Interviewer: A loop proline, met by the binder's second helix, marks this site on the excisionase family DNA binding domain-containing protein from Atopobium.

The target sequence is MDEKTPTQKRKLVAPDGPLLITTRQAARYLGIGEEKVRELTEQRYNPLPCVRLPNAKYPYYTKETLYAYIQKLALASTHTK

The starting minibinder, 79 residues long, is SEEERREAYRLIKAAARRVAEVFGFSKEKERELFRRAYRIFASAYRDIIRQLKNNGLSEEKAKSFLYQYLLQYLADISQ

Folding the sequences together gives this model.
């Protein structure tokens, strides 16, 4: 059994991968374009919730938020991007 | 608030210590990492926790989430 280098950073990584996801990752998860994710985030009515961090220029998302948002849209029976 | 500032201090200090422990950094490097993260995150702590709670996390999970983020952030900037 071999330890891979650099293994030190792996001791810090959450087992499920990144906890905050980018606009690109959110777009991939939702199956829509990045620009649409940005539009949803910036819209006044029912915006896609995000997390804004002081060291980042762009917002982040959580899988929990994306899942809840998709379910809300699906229940409304509307479906287009 | 003073309590939130103390919480931020403890969280960031723990993260810097853990990163320094994992990478074998000197106390001087550990303090530098602490100062860099504290400068950025201490004043934003309350807002970040609030945002995470608004995203569905309990306060306990929000703090754990931020701690894990800080570990990754500190590891990245330390390289």
């Amino acid at each position: 059994m071999d330890e891979k280098t650099p293994t030190q950073k792996r001791k810090l990584v959450a087992p499920d991968g990144p906890l905050l996801i980018t606009t690109r990752q959110a777009a991939r998860y939702l199956g829509i374009g990045e620009e649409k994710v940005r539009e949803l985030t910036e819209q006044r009515y029912n915006p896609l919730p995000c997390v804004r961090l002081p060291n980042a220029k762009y917002p982040y998302y959580t899988k929990e938020t994306l899942y809840a948002y998709i379910q809300k849209l699906a229940l409304a029976s509307t479906h287009t991007k | 608030s003073e309590e939130e500032r103390r919480e931020a201090y403890r969280l960031i200090k723990a993260a810097a210590r853990r990163v320094a422990e994992v990478f074998g950094f000197s106390k001087e490097k550990e303090r530098e990492l602490f100062r860099r993260a504290y400068r950025i995150f201490a004043s934003a702590y309350r807002d970040i926790i609030r945002q995470l709670k608004n995203n569905g996390l309990s306060e306990e999970k929000a703090k754990s989430f931020l701690y894990q983020y800080l570990l990754q952030y500190l590891a990245d900037i330390s390289q």

How do they fit together?

Designer: Every structure here is predicted, and every verdict on binding is computed from those structures rather than measured. Binder helix 1 lies against target Q8 to L12. Helix 2 follows the target loop containing that proline, P54, and helix 3 reaches target K9, L12, L19, L20 and the same loop. Both chains have an N55, so I specify which.

Interviewer: The first round is I40W/I48W/N55H. Binder I40 and I48 rest on target P54, I48 also meets L53, and binder N55 hydrogen-bonds to target T65 and the C50 backbone. What happens?

Designer: The variant underperforms badly in silico, with no reliable placement on the target. The tryptophans may crowd the loop, but their effect cannot be separated from the histidine's.

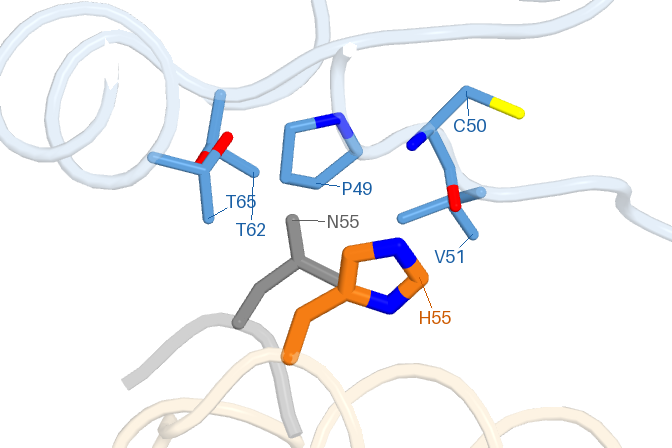
Binder N55H, old side chain gray and new orange, is shown with target P49, C50 and T65 in blue. These views use one predicted model apiece and draw its polar contacts as dashes; the text counts only contacts that most of the models share.

Interviewer: What about I40R/L57V? Binder I40 touches target P54, while L57, in a binder loop, has no consistent partner.

Designer: The modelled interface improves greatly, and this becomes the parent sequence. R40 reaches target P54 and N55, V57 grazes target T62 and E64, and binder Y69 picks up target Y60. Either substitution could be responsible.

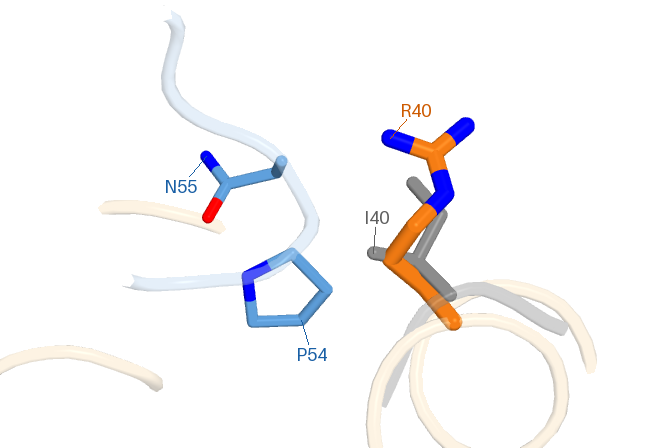
I40R is shown beside target P54 and N55.

Interviewer: S64W/F65I/A75Y changes helix 3. S64 skims target L19, F65 covers target L19, L20, T62 and E64, and A75 meets target K9.

Designer: That is expected to reduce affinity. Y75 adds target L12, but W64 still only skims L19, and I65 loses target T62 and E64. These contacts leave the cause unclear.

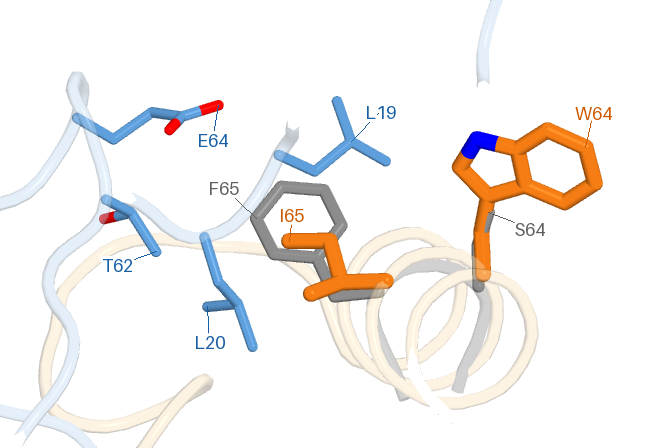
F65I and S64W appear with target L19, L20, T62 and E64.

Interviewer: And F23R/R40D/N55E? Binder F23 lies on target Q8 and K9, R40 on target P54 and N55, and binder N55 against target P49, C50 and T65.

Designer: It underperforms the parent sequence in silico. R23 and D40 hardly reach the target, and E55 keeps only target P49. Glutamate lacks asparagine's side-chain hydrogen-bond donor, which probably explains the lost bond to the C50 backbone.

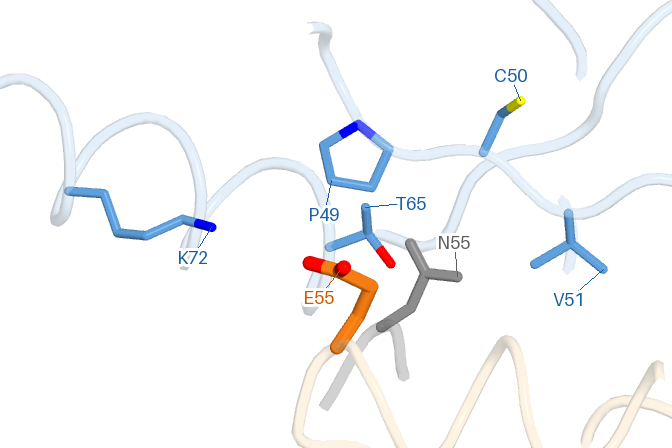
Binder N55E is drawn with target P49, C50 and T65.

Interviewer: Next is R40I/S64E/Q68Y. Binder R40 contacts target P54 and N55, S64 brushes target L19, and Q68 meets target A14 and L19.

Designer: This one outperforms in silico and is carried forward. The restored I40 keeps target P54, binder E64 settles against target L19, and Y68 spreads over target L12, V13 and A14. A broad ring plausibly suits that nonpolar stretch, and arginine at 40 appears dispensable.

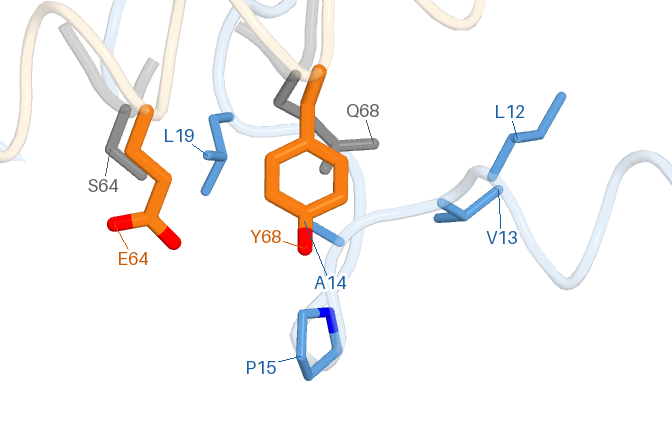
Q68Y and S64E appear with target L12, V13, A14 and L19.

Interviewer: How does R18V/F65V fare? Binder R18 lightly contacts target K11 and L12, and F65 covers target L19, L20 and T62.

Designer: Predicted affinity is essentially unchanged, so the parent sequence stays. V18 remains peripheral, and V65 still reaches both target leucines, suggesting that position 65 can do without a ring.

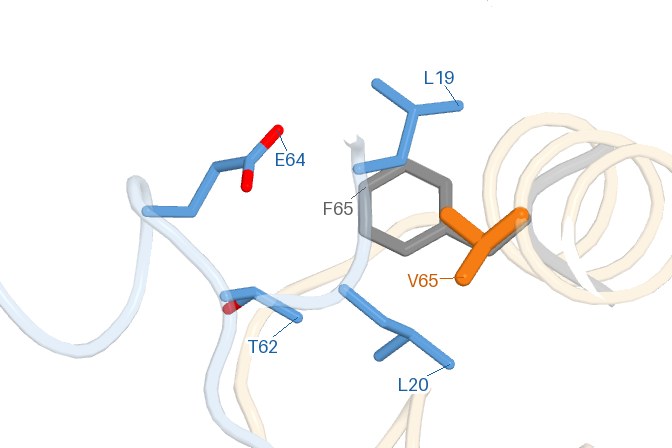
F65V is shown near target L19, L20, T62 and E64.

Interviewer: Consider F23D/Y68F/L71I. Binder F23 touches target Q8, Y68 spans target L12 to A14, and L71 leans on L12.

Designer: The modelled interface deteriorates sharply, leaving no trustworthy arrangement of the chains. Putting a charge in place of the ring at 23 is the most drastic change, though the subtler two may contribute.

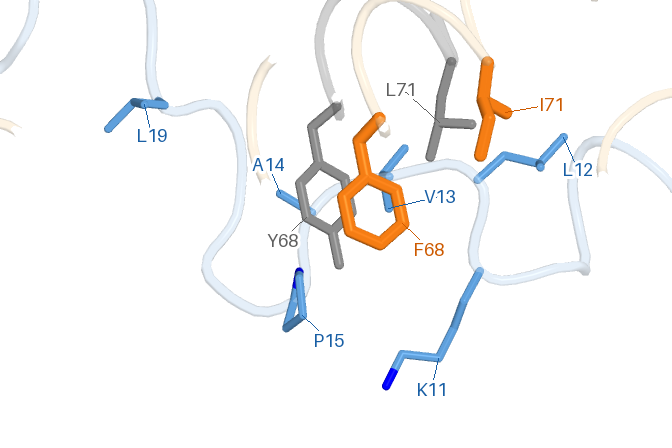
Y68F and L71I are drawn with target L12, V13 and A14.

Interviewer: What of V22Y/F23Y/F41T? Binder V22 sits among target Q8, K11 and L12, its backbone hydrogen-bonded to Q8. F23 also meets Q8, and F41 lies on target P54 and N55.

Designer: Expected affinity falls steeply. Y22 shifts to target K9 and L12, Y23 only grazes L12, and T41 loses steady contact. The salt bridge from binder D76 to target K9 also goes. Extra bulk on helix 1 may displace the binder while threonine leaves the proline less covered.

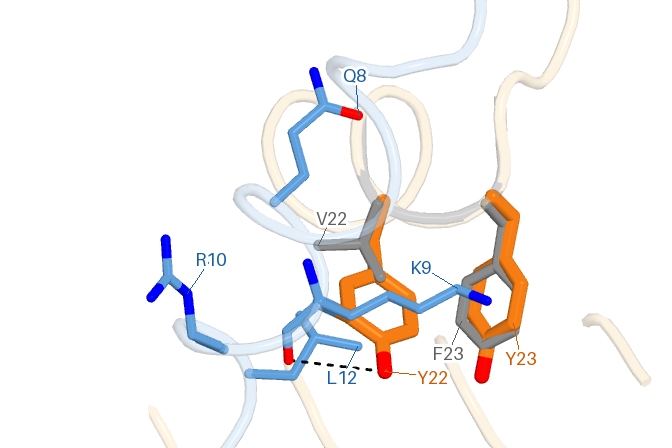
V22Y and F23Y appear with target Q8, K9 and L12, the old binder overlaid on the new pose.

Interviewer: Then I48T/Y69A/Y73F. Binder I48 contacts target L53 and P54. Y69 touches target L20, L53 and Y60 and hydrogen-bonds to target N55, which Y73 also meets.

Designer: It underperforms by a wide margin in silico, and no dependable complex emerges. Shrinking both 48 and 69 probably strips nonpolar cover from target L53.

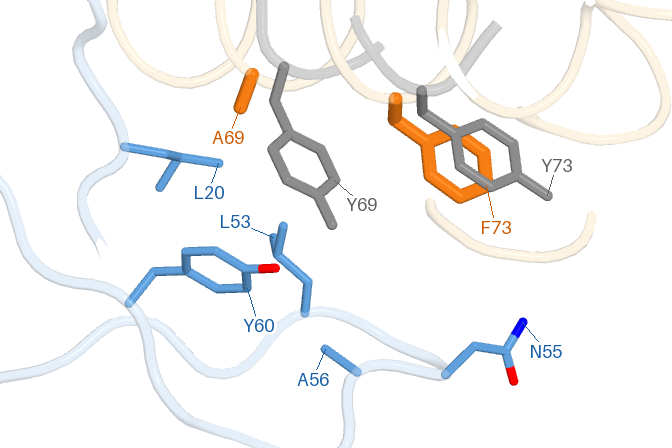
Y69A and Y73F are shown with target L20, L53, N55 and Y60.

Interviewer: And F41L/I48M? Both binder residues rest on target P54, with F41 extending to target N55 and I48 to target L53.

Designer: A large loss of affinity is expected, and the binder's position becomes uncertain. Both replacements are hydrophobic, so shape seems to matter beside this proline.

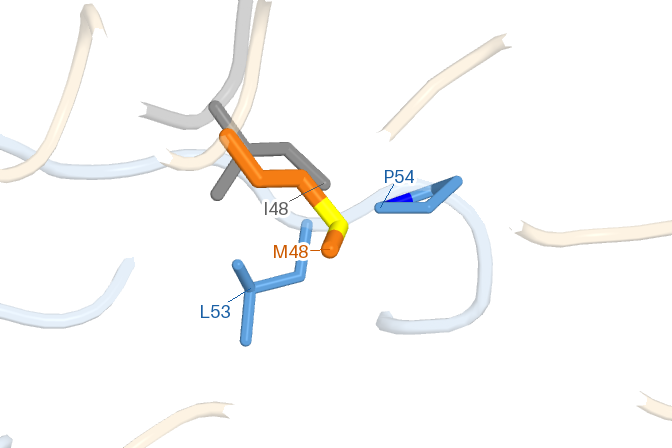
I48M is drawn beside target L53 and P54.

Interviewer: What follows from F41I/Y68R/D76E? Binder F41 meets target P54 and N55, Y68 covers target L12 to A14, and D76 pairs with target K9.

Designer: The modelled interface deteriorates severely, with no pose firm enough to read contacts from. Losing rings at two separate patches may be too costly, and the longer acid's role is unknown.

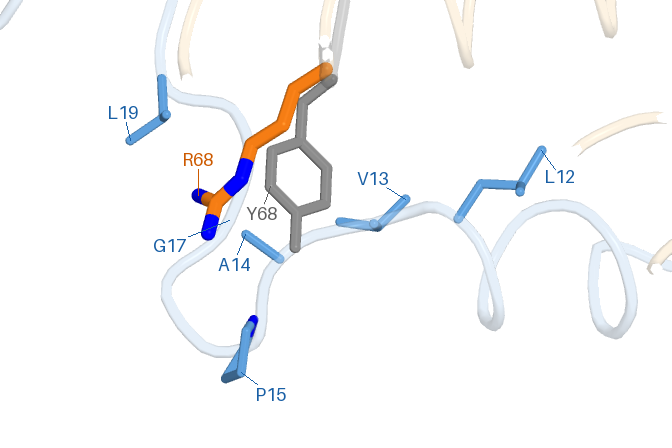
Y68R appears with target L12, V13, A14 and L19.

Interviewer: Take V22W/F41I/N55S. Binder V22 contacts target Q8, K11 and L12, F41 meets target P54 and N55, and binder N55 bonds to the target C50 backbone and touches T65.

Designer: In silico, it underperforms heavily. W22 trades target Q8 for R10, I41 retains only target P54, and S55 loses the C50 bond. Binder Y68 and Q72 also let go of target L12. Tryptophan may be too large here, and serine too short.

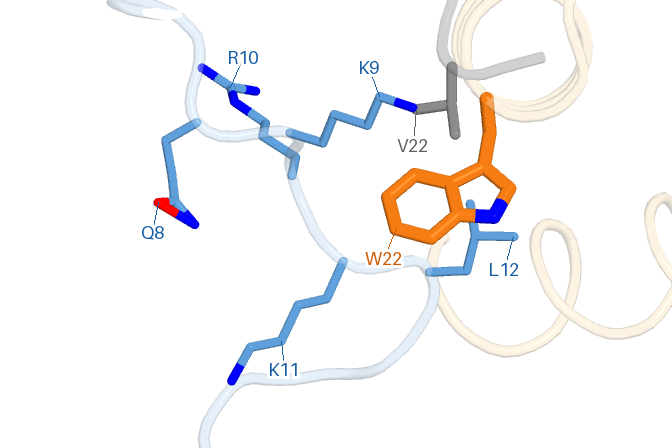
V22W is shown against target Q8 through L12.

Interviewer: How about R18K/Y68F/Q72R? Binder R18 skims target K11 and L12, Y68 spans target L12 to A14, and Q72 hydrogen-bonds to the L12 backbone.

Designer: These are expected to reduce affinity. K18 rests on target L12 and F68 keeps the tyrosine's partners, but R72 has no lasting contact. The missing backbone bond is a plausible cause.

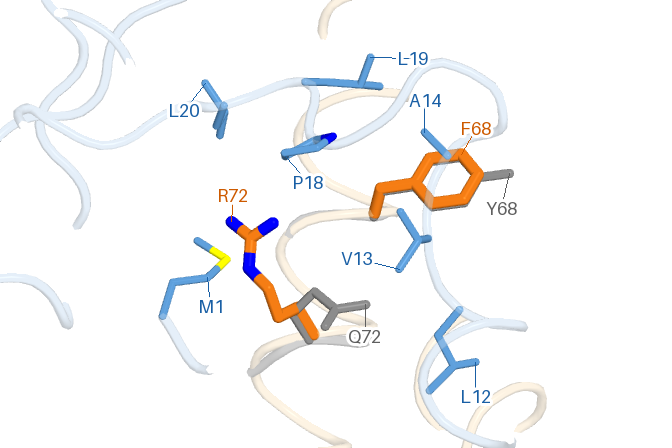
Y68F and Q72R are drawn with target L12, V13 and A14.

Interviewer: Now F65Y/Y69Q. Binder F65 covers target L19, L20 and T62, while Y69 touches target L20, L53 and Y60 and bonds to target N55.

Designer: The modelled interface holds about level, and the parent sequence is retained. Y65 leaves target L20 but hydrogen-bonds to target E64, while Q69 keeps only target L20 and L53. Gains may offset losses, or the lost contacts may matter little.

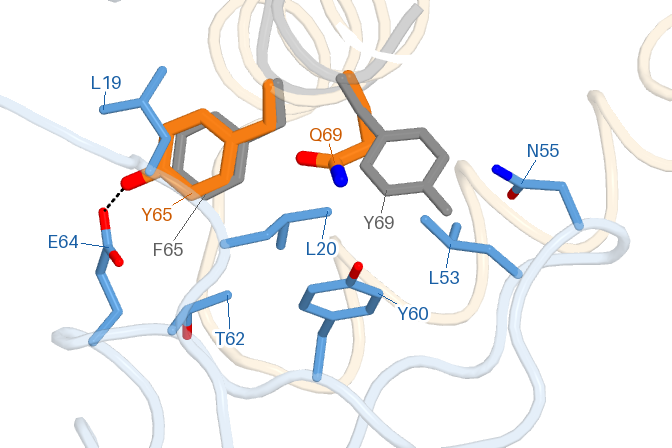
F65Y and Y69Q appear with target L19, L20, L53, N55 and E64.

Interviewer: What does A15S/V19F do? On helix 1, A15 has no regular target partner, and V19 touches target L12.

Designer: It is expected to reduce affinity considerably. S15 stays out of contact and F19 still meets L12, but binder D76 loses its salt bridge to target K9. The larger side chain might shift the helices, though the local contacts explain little.

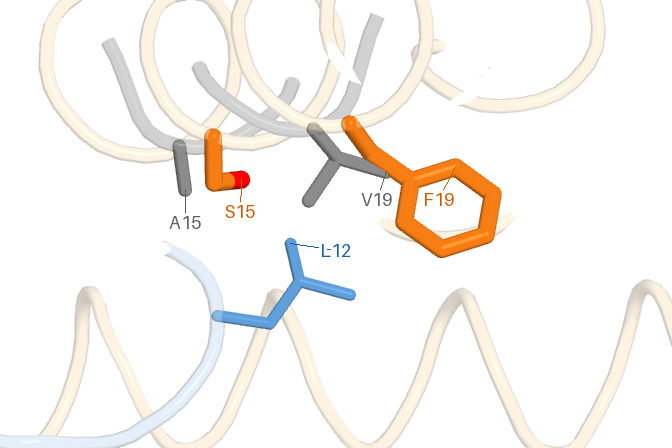
V19F and A15S are shown with target L12.

Interviewer: And V22W/A44I/N55V? Binder V22 sits by target Q8, K11 and L12, A44 against target P54, and binder N55 at target C50 and T65.

Designer: This falls far below the parent sequence in silico, without a credible docked structure. Bulk at 22 and 44 could obstruct close approach, and valine's side chain cannot form hydrogen bonds.

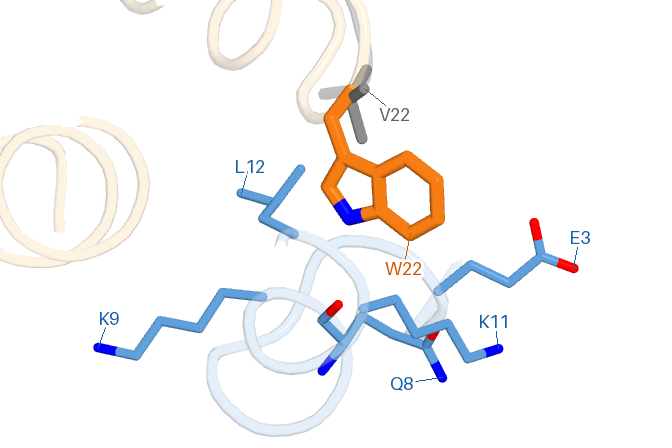
V22W is drawn near target Q8, K9, K11 and L12.

Interviewer: What about F41Y/F65A/Y73F? Binder F41 lies on target P54 and N55, F65 on target L19, L20 and T62, and Y73 on target N55.

Designer: The modelled interface improves, making this the parent sequence. Y41 keeps target P54, and A65 still meets target L19 and L20. F73 only brushes target N55, which binder Y69 releases and I40 picks up. A smaller residue at 65 may let the helices settle differently, but no substitution can be credited alone.

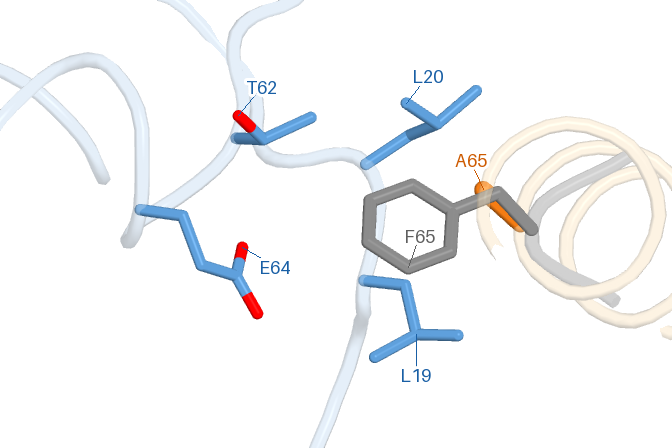
F65A appears beside target L19, L20, T62 and E64.

Interviewer: Which design comes out best overall?

Designer: That one, which carries F41Y/L57V/S64E/F65A/Q68Y/Y73F relative to the start. It far outperforms the start in silico, and its interface is predicted with confidence.

Its sequence is SEEERREAYRLIKAAARRVAEVFGFSKEKERELFRRAYRIYASAYRDIIRQLKNNGVSEEKAKEALYYYLLQFLADISQ

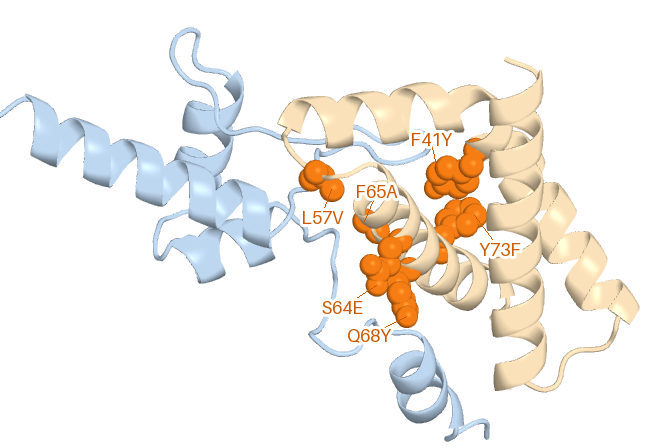
The whole final complex shows the target in pale blue, the binder in pale orange and side chains differing from the start as orange spheres.

Interviewer: So what does this target want from a binder?

Designer: Because substitutions come in groups, each preference is an inference. Around target L53 and P54, the predictions favor an aromatic ring at binder 41, a small alanine at 44 and isoleucine at 48, while 40 accepts isoleucine or arginine. The amides of binder Q51 and N55 suit the target backbone at R52 and C50.

Around target L12, they favor compact valines at binder 19 and 22, tyrosine at 68, leucine at 71 and a hydrogen-bonding glutamine at 72. Nearby, binder F23 rests on target Q8, and D76 pairs with target K9.

At target L19 and L20 there is more freedom. Alanine, valine, phenylalanine and tyrosine at binder 65 all appear in competitive designs, alongside glutamate at 64. Position 69 seems to need the reach of tyrosine or glutamine to bridge target L20 and L53.

The predictions disfavor combinations that put large rings at binder 19 or 22, add charge at 23, remove the ring at 41, reshape 48 or replace the asparagine at 55.